# Antibody recognition of the TusB sulfurtransferase subunit

The target was the sulfurtransferase complex subunit TusB from Methylococcales.

Target sequence: MLHIVSKVPLTTRLFDRLGTNENDSVIITGDAVITVMREGEWANYWAVVVTQMTVNVLSVDLAIRGLVESDLVSGLKLVDYSGFVDLTVVHPVMHSWH

Starting antibody, heavy (H:) and light (L:) variable domains: VH: EVQLVQSGPELKKPGASVKVSCKASGYTFTKYDMNWVRQAPGQGLEWMGWINTKKGKPTYADDFKGRFVFSLDTSVSTAYLQISSLKAEDTAVYYCERADFTDNWGQGTLVTVSS VL: DIQVTQSPSSLSASVGDRVTITCITSTDEGWPLNWYQQKPGKVPKLLISGFGTLQPGVPSRFSGSGSGTDFTLTISSLQPEDVATYYCLQLKGTTVTFGQGTKVEIK

Residues were numbered sequentially along each chain as shown. All structures, contacts and changes in binding described here were computed, and none was measured.

## Heavy CDR-H3 and light CDR-L1

The starting antibody served as the first working design. The first design combined two mutations, H:p.Phe101Ile in CDR-H3 and L:p.Pro32Phe in CDR-L1. Status of the pair: predicted affinity was much diminished versus the working design, which was therefore kept. H:Phe101 had packed against target Asn44, and L:Pro32 against target Tyr45 and Val48. With both replaced, the model no longer placed the antibody on the target with confidence, so no new contacts could be read. A larger aromatic ring at L:32 may have crowded the surface that proline had fitted, but the two mutations were never separated.

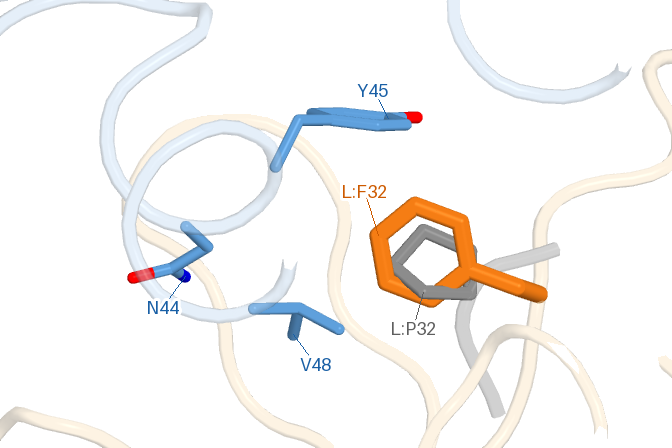
Close-up of L:p.Pro32Phe with target Asn44, Tyr45 and Val48; the old side chain is gray, the new one orange and the target's residues blue. Each close-up shows one of several predicted models, with close polar atoms joined by dashes; the text follows the consensus of the predictions, so the two can differ.

## The CDR-L3 glycine

The next design carried L:p.Gly93Thr in CDR-L3. This variant was expected to bind the target less tightly than the working design, and it was not carried forward. The backbone of L:Gly93 had formed a hydrogen bond to target Asn44. Once threonine was introduced, the predicted placement became too uncertain to show whether that bond survived. Glycine has no side chain, so the likeliest reason is that the added bulk did not fit.

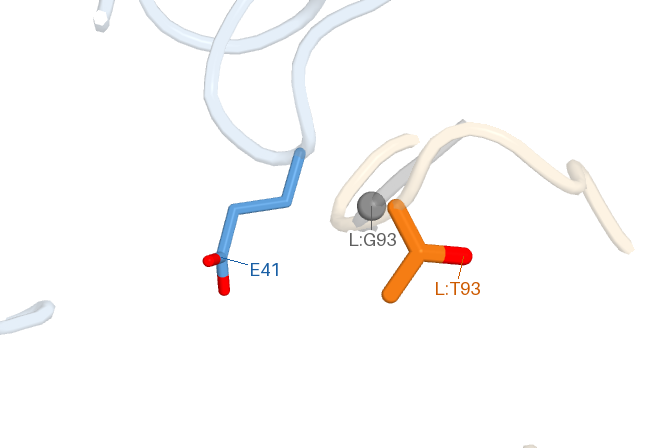
Close-up of L:p.Gly93Thr with target Glu41.

## The far end of CDR-L3

The third design carried L:p.Val96Gln, also in CDR-L3. Computed for this mutation was tighter binding to the target, and glutamine was carried forward in a new working design. The contacts at the site itself did not explain the gain: valine had only grazed target Asn44, and glutamine did no more. The one recorded difference lay elsewhere, where H:Phe101 now also packed against target Val48.

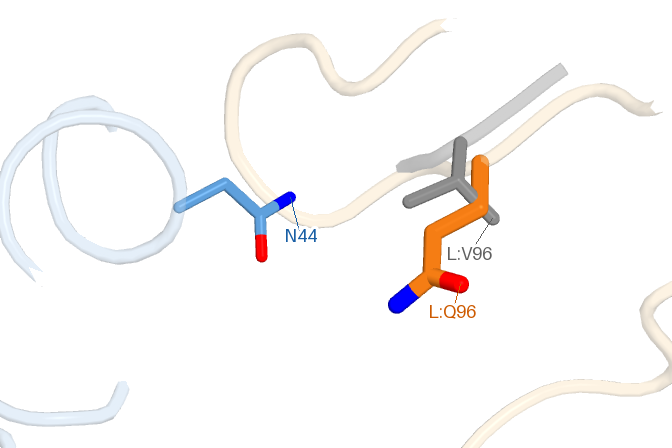
Close-up of L:p.Val96Gln with target Asn44.

## CDR-H2 and CDR-L3 together

The fourth design paired H:p.Thr53Ile in CDR-H2 with L:p.Thr95Ser in CDR-L3. Status of the pair: predicted affinity was diminished versus the working design, which stayed as it was. H:Thr53 had made a hydrogen bond to target Arg38, whereas isoleucine held no steady contact with the target. At L:95 the backbone hydrogen bond to target Asn44 persisted with serine, and the neighboring L:Thr94 came to pack on target Glu39. Isoleucine's side chain cannot form hydrogen bonds, which plausibly accounts for the loss, although the serine was never examined alone.

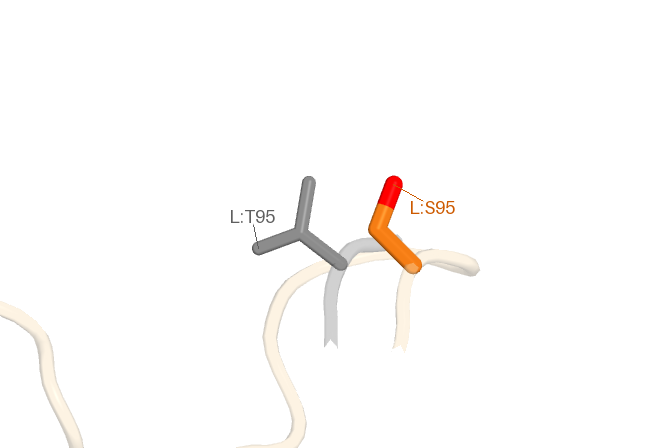
Close-up of L:p.Thr95Ser, with no target residue close enough to be drawn.

The fifth design paired H:p.Lys54Tyr in CDR-H2 with L:p.Thr95Arg in CDR-L3. It was expected to bind the target more tightly than the working design, and both mutations were carried forward. H:Lys54 had made a hydrogen bond to target Ser70, packed against it, and formed a salt bridge with target Asp71. Tyrosine gave up the salt bridge but kept both contacts with Ser70. The backbone of L:Arg95 maintained the hydrogen bond to target Asn44 that threonine had made. Nearby, H:Phe101 packed on Asn44, L:Gly93 gained a backbone-to-backbone hydrogen bond with target Glu41, and L:Thr94 packed on Glu39. These additions may outweigh the lost charge pair, but the contacts did not show which mutation brought them about.

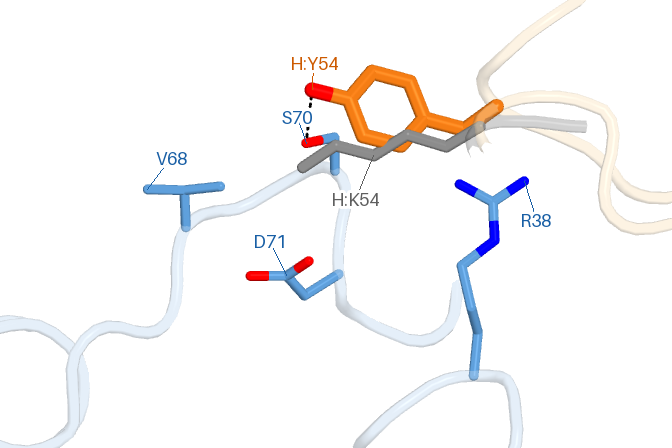
Close-up of H:p.Lys54Tyr with target Arg38, Val68, Ser70 and Asp71.

## CDR-H2 and CDR-L2

The sixth design joined H:p.Thr53Val in CDR-H2 to L:p.Gly50Leu in CDR-L2. Computed for the pair was weaker binding to the target, and neither mutation was kept. As with isoleucine, valine lost the hydrogen bond from H:53 to target Arg38 and merely brushed that residue. L:Leu50, by contrast, packed on target Tyr45 and Val48, where glycine had hardly reached. Around them, L:Phe51 shifted its packing from Val48 towards target Asp16, H:Thr30 lost its backbone hydrogen bond to Arg38, and the backbone of L:Leu91 gained one to Tyr45. The extra greasy contact evidently did not compensate in the model, perhaps because polar contacts to Arg38 were given up.

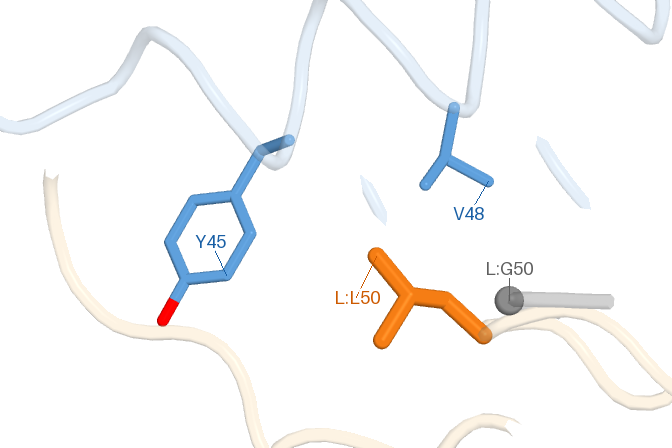
Close-up of L:p.Gly50Leu with target Tyr45 and Val48.

## CDR-H2 and CDR-H3

The seventh design combined H:p.Tyr54Lys, a return to the original residue, with H:p.Ala99Met in CDR-H3. Status of the pair: predicted affinity was diminished versus the working design, so tyrosine and alanine remained. Lysine again touched target Ser70 as tyrosine had, and restored the salt bridge with target Asp71. H:Met99 only skimmed target Asn44, which alanine had not steadily contacted. Meanwhile H:Phe101 no longer packed on Asn44, L:Gly93 lost its backbone-to-backbone bond with the same residue, and L:Thr94 left Glu39. Methionine's bulk may have disturbed this neighborhood, but the lysine could also have contributed.

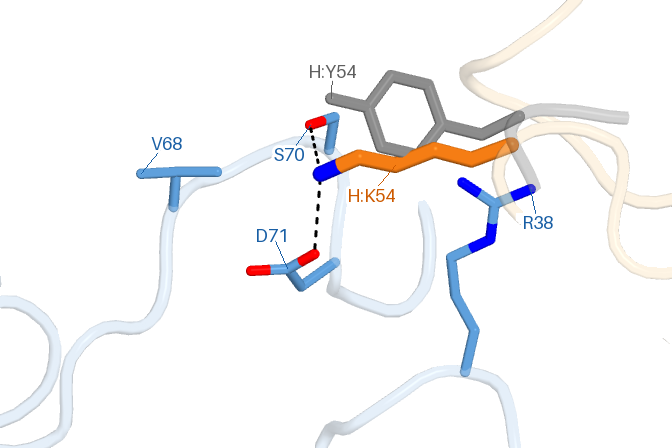
Close-up of H:p.Tyr54Lys with target Arg38, Val68, Ser70 and Asp71.

## The edge of CDR-H2 and the tip of CDR-L3

The eighth design paired H:p.Pro58Ser in CDR-H2 with L:p.Arg95Pro in CDR-L3. It was expected to bind the target less tightly than the working design, and it was set aside. H:58 had no steady contact with the target before or after. At L:95 the backbone hydrogen bond to target Asn44 disappeared, along with the packing of H:Phe101 on Val48 and the backbone link between L:Gly93 and Glu41. New contacts from L:Glu29 to target Thr12, L:Leu91 to Asn44 and L:Lys92 to Tyr45 did not make up the difference. Proline's constrained backbone is a plausible cause, though the serine was present too.

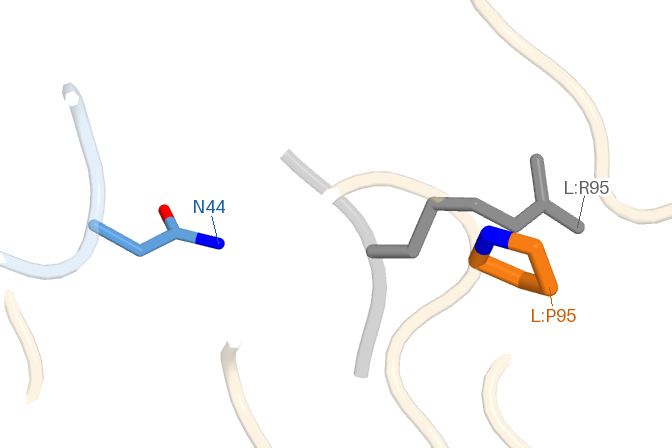
Close-up of L:p.Arg95Pro with target Asn44.

## The CDR-H2 rim

The ninth design carried H:p.Lys57His in CDR-H2. Computed for this mutation was tighter binding to the target, and histidine entered the working design. H:Lys57 had formed a salt bridge with target Glu39; histidine replaced it with a hydrogen bond to the same residue. H:Asn52 also gained a hydrogen bond to target Arg38. Histidine, being polar, could still satisfy the acidic Glu39, and the added bond at H:Asn52 may account for part of the gain.

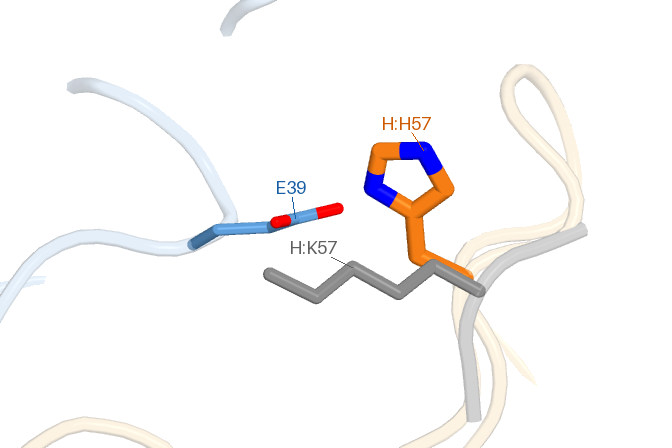
Close-up of H:p.Lys57His with target Glu39.

The tenth design carried H:p.Trp50Asn in CDR-H2. Status of this mutation: predicted affinity was about that of the working design, which kept its tryptophan. H:Trp50 had packed on target Glu39, while asparagine made no steady contact. H:Phe101 also lost its packing on target Asn44, and the backbone of H:Lys31 gained a hydrogen bond to target Ser74. The tryptophan's contact therefore seemed to contribute little, perhaps because an acidic residue is a poor partner for a largely nonpolar ring.

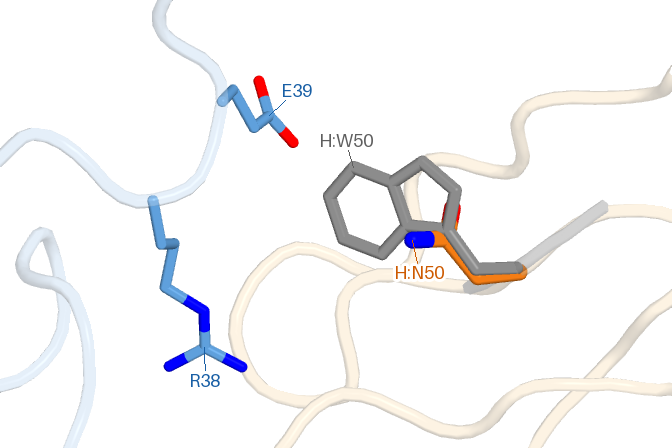
Close-up of H:p.Trp50Asn with target Arg38 and Glu39.

## CDR-L3 and CDR-L2

The eleventh design carried L:p.Gly93Leu. This variant was expected to bind the target far less tightly than the working design, and glycine was retained. L:Gly93 had by then joined its backbone to those of target Glu41 and Asn44. With leucine, as with threonine, no dependable placement on the target emerged. Both replacements add a side chain, which again points to a lack of room.

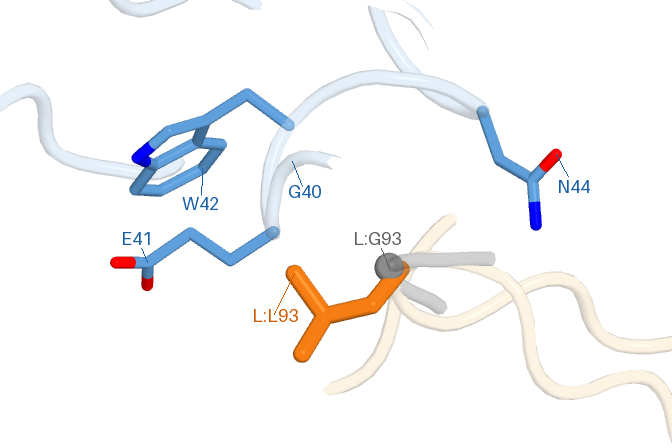
Close-up of L:p.Gly93Leu, laid onto the earlier design's pose, with target Gly40, Glu41, Trp42 and Asn44.

The twelfth design carried L:p.Phe51Asn in CDR-L2. Computed for this mutation was essentially unaltered binding to the target, and phenylalanine stayed in the working design. L:Phe51 had packed across target Phe15, Gly19, Val48, Val49 and Gln52; asparagine retained only Gly19. L:Trp31 gained packing on target Tyr45, which may have offset some of that loss, but the contacts did not fully explain so small an effect.

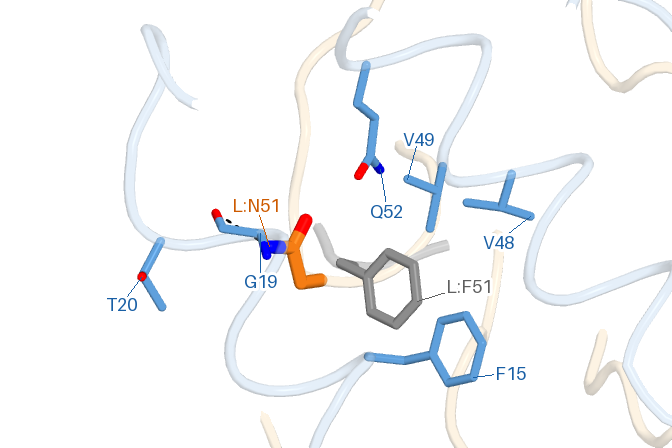
Close-up of L:p.Phe51Asn with target Phe15, Gly19, Thr20, Val48, Val49 and Gln52.

## CDR-H1 and its neighbors

The thirteenth design carried H:p.Asp33Glu in CDR-H1. Status of this mutation: predicted affinity was diminished versus the working design, and aspartate was kept. Glutamate preserved the salt bridge with target Arg38. However, H:Asn52 and H:Thr53 both lost their hydrogen bonds to that arginine, and H:Phe101 no longer packed on Asn44, while the backbone of H:Lys31 gained a bond to Ser74. Glutamate's longer side chain may have disturbed the shared contacts around Arg38.

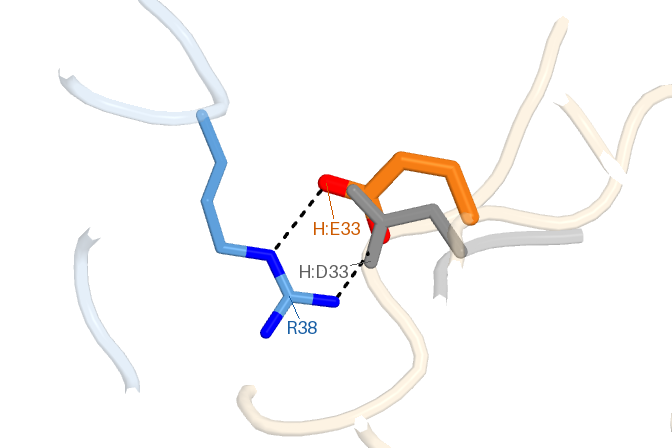
Close-up of H:p.Asp33Glu with target Arg38.

The fourteenth design joined H:p.Tyr32Val in CDR-H1 to H:p.Trp50Lys in CDR-H2. It was expected to bind the target more tightly than the working design, and both mutations were carried forward. H:Tyr32 had packed on target Ser74, and H:Trp50 on target Glu39. Their replacements made only marginal contact, valine with Arg38 and Ser74, and lysine with Arg38. The recorded contacts thus did not explain the improvement, nor could it be assigned to either mutation.

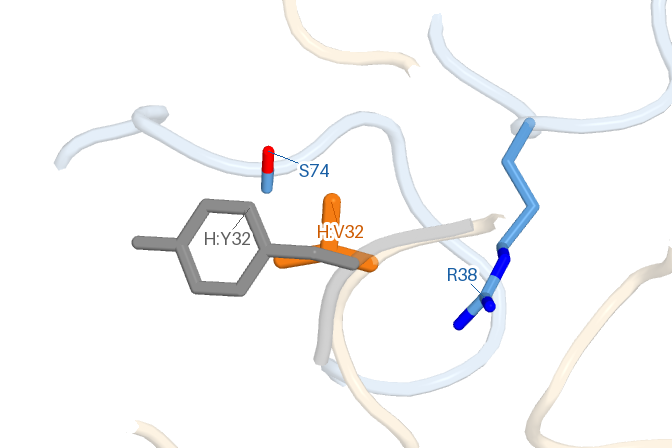
Close-up of H:p.Tyr32Val with target Arg38 and Ser74.

The fifteenth design carried H:p.Asp33Val. Computed for this mutation was far weaker binding to the target, and aspartate again remained. Valine has no charge with which to continue the salt bridge to target Arg38, and the model lost any confident placement of the antibody. The missing negative charge is the likeliest reason.

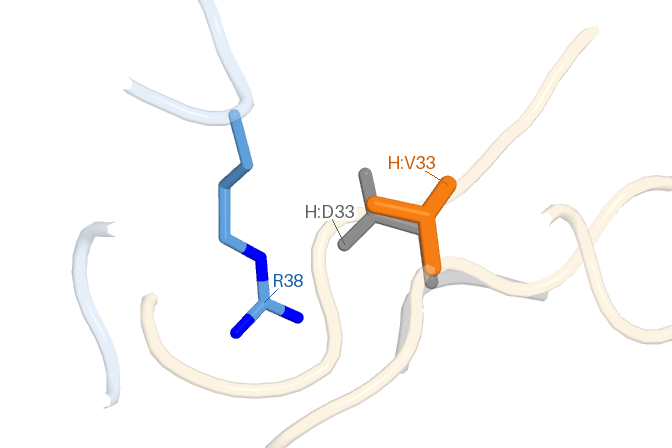
Close-up of H:p.Asp33Val, laid onto the earlier design's pose, with target Arg38.

## The CDR-L2 glycine

The sixteenth design carried L:p.Gly50Trp. Status of this mutation: predicted affinity was about that of the working design, and glycine was kept. Tryptophan packed widely, on target Phe15, Gly19, Val48, Val49 and Gln52, and L:Trp31 gained packing on target Trp42 and Tyr45. In exchange, L:Glu29 lost its backbone hydrogen bond to Tyr45, L:Pro32 its packing on Val48, and L:Phe51 its packing on Phe15. New contacts probably displaced old ones of similar worth.

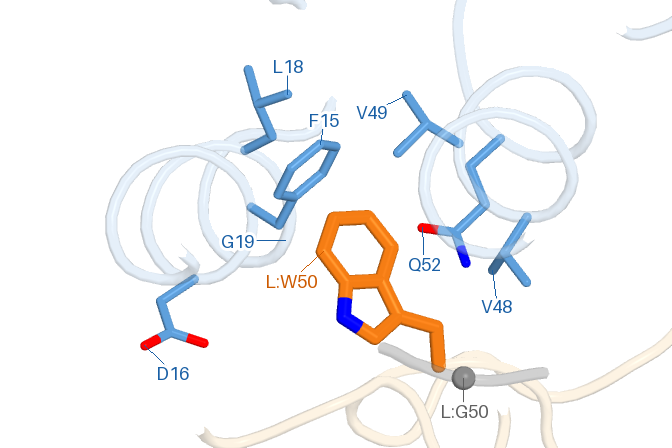
Close-up of L:p.Gly50Trp with target Phe15, Asp16, Leu18, Gly19, Val48, Val49 and Gln52.

## The complete interface

The best design overall was the fourteenth, predicted to bind far more tightly than the starting antibody. It carried H:p.Tyr32Val, H:p.Trp50Lys, H:p.Lys54Tyr, H:p.Lys57His, L:p.Thr95Arg and L:p.Val96Gln.

Final antibody, heavy and light variable domains: VH: EVQLVQSGPELKKPGASVKVSCKASGYTFTKVDMNWVRQAPGQGLEWMGKINTYKGHPTYADDFKGRFVFSLDTSVSTAYLQISSLKAEDTAVYYCERADFTDNWGQGTLVTVSS VL: DIQVTQSPSSLSASVGDRVTITCITSTDEGWPLNWYQQKPGKVPKLLISGFGTLQPGVPSRFSGSGSGTDFTLTISSLQPEDVATYYCLQLKGTRQTFGQGTKVEIK

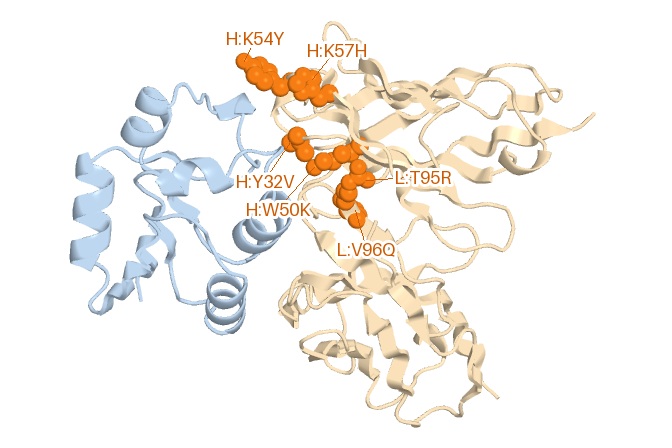
The whole final complex, with the target pale blue, the binder pale orange and the side chains that differ from the start shown as orange spheres.

## What TusB wants from a binder

The predictions most clearly favored an acidic side chain of the right length against target Arg38. Aspartate at H:33 outperformed both glutamate and valine. Beside it, H:53 appeared to need a small side chain able to form hydrogen bonds, such as threonine; isoleucine and valine both accompanied losses, though always with a second mutation. Against target Glu39, a polar side chain at H:57 was favored, with histidine preferred to lysine.

At L:93 the predictions favored glycine, whose backbone met target Glu41 and Asn44, and any side chain there was best avoided. L:95 also contacted Asn44 through its backbone. Arginine was present in the best design and proline looked unwise, but each had arrived with another mutation. Tyrosine at H:54, beside target Ser70, carried the same doubt.

The nonpolar patch around target Tyr45 and Val48 accommodated L:Pro32 and L:Phe51. Yet more packing there was not reliably rewarded: asparagine at L:51 and tryptophan at L:50 each left predicted binding about level. H:50 did not require tryptophan. Overall, the predictions favored preserving the polar contacts to Arg38 and the close backbone approach to Asn44 over adding bulk.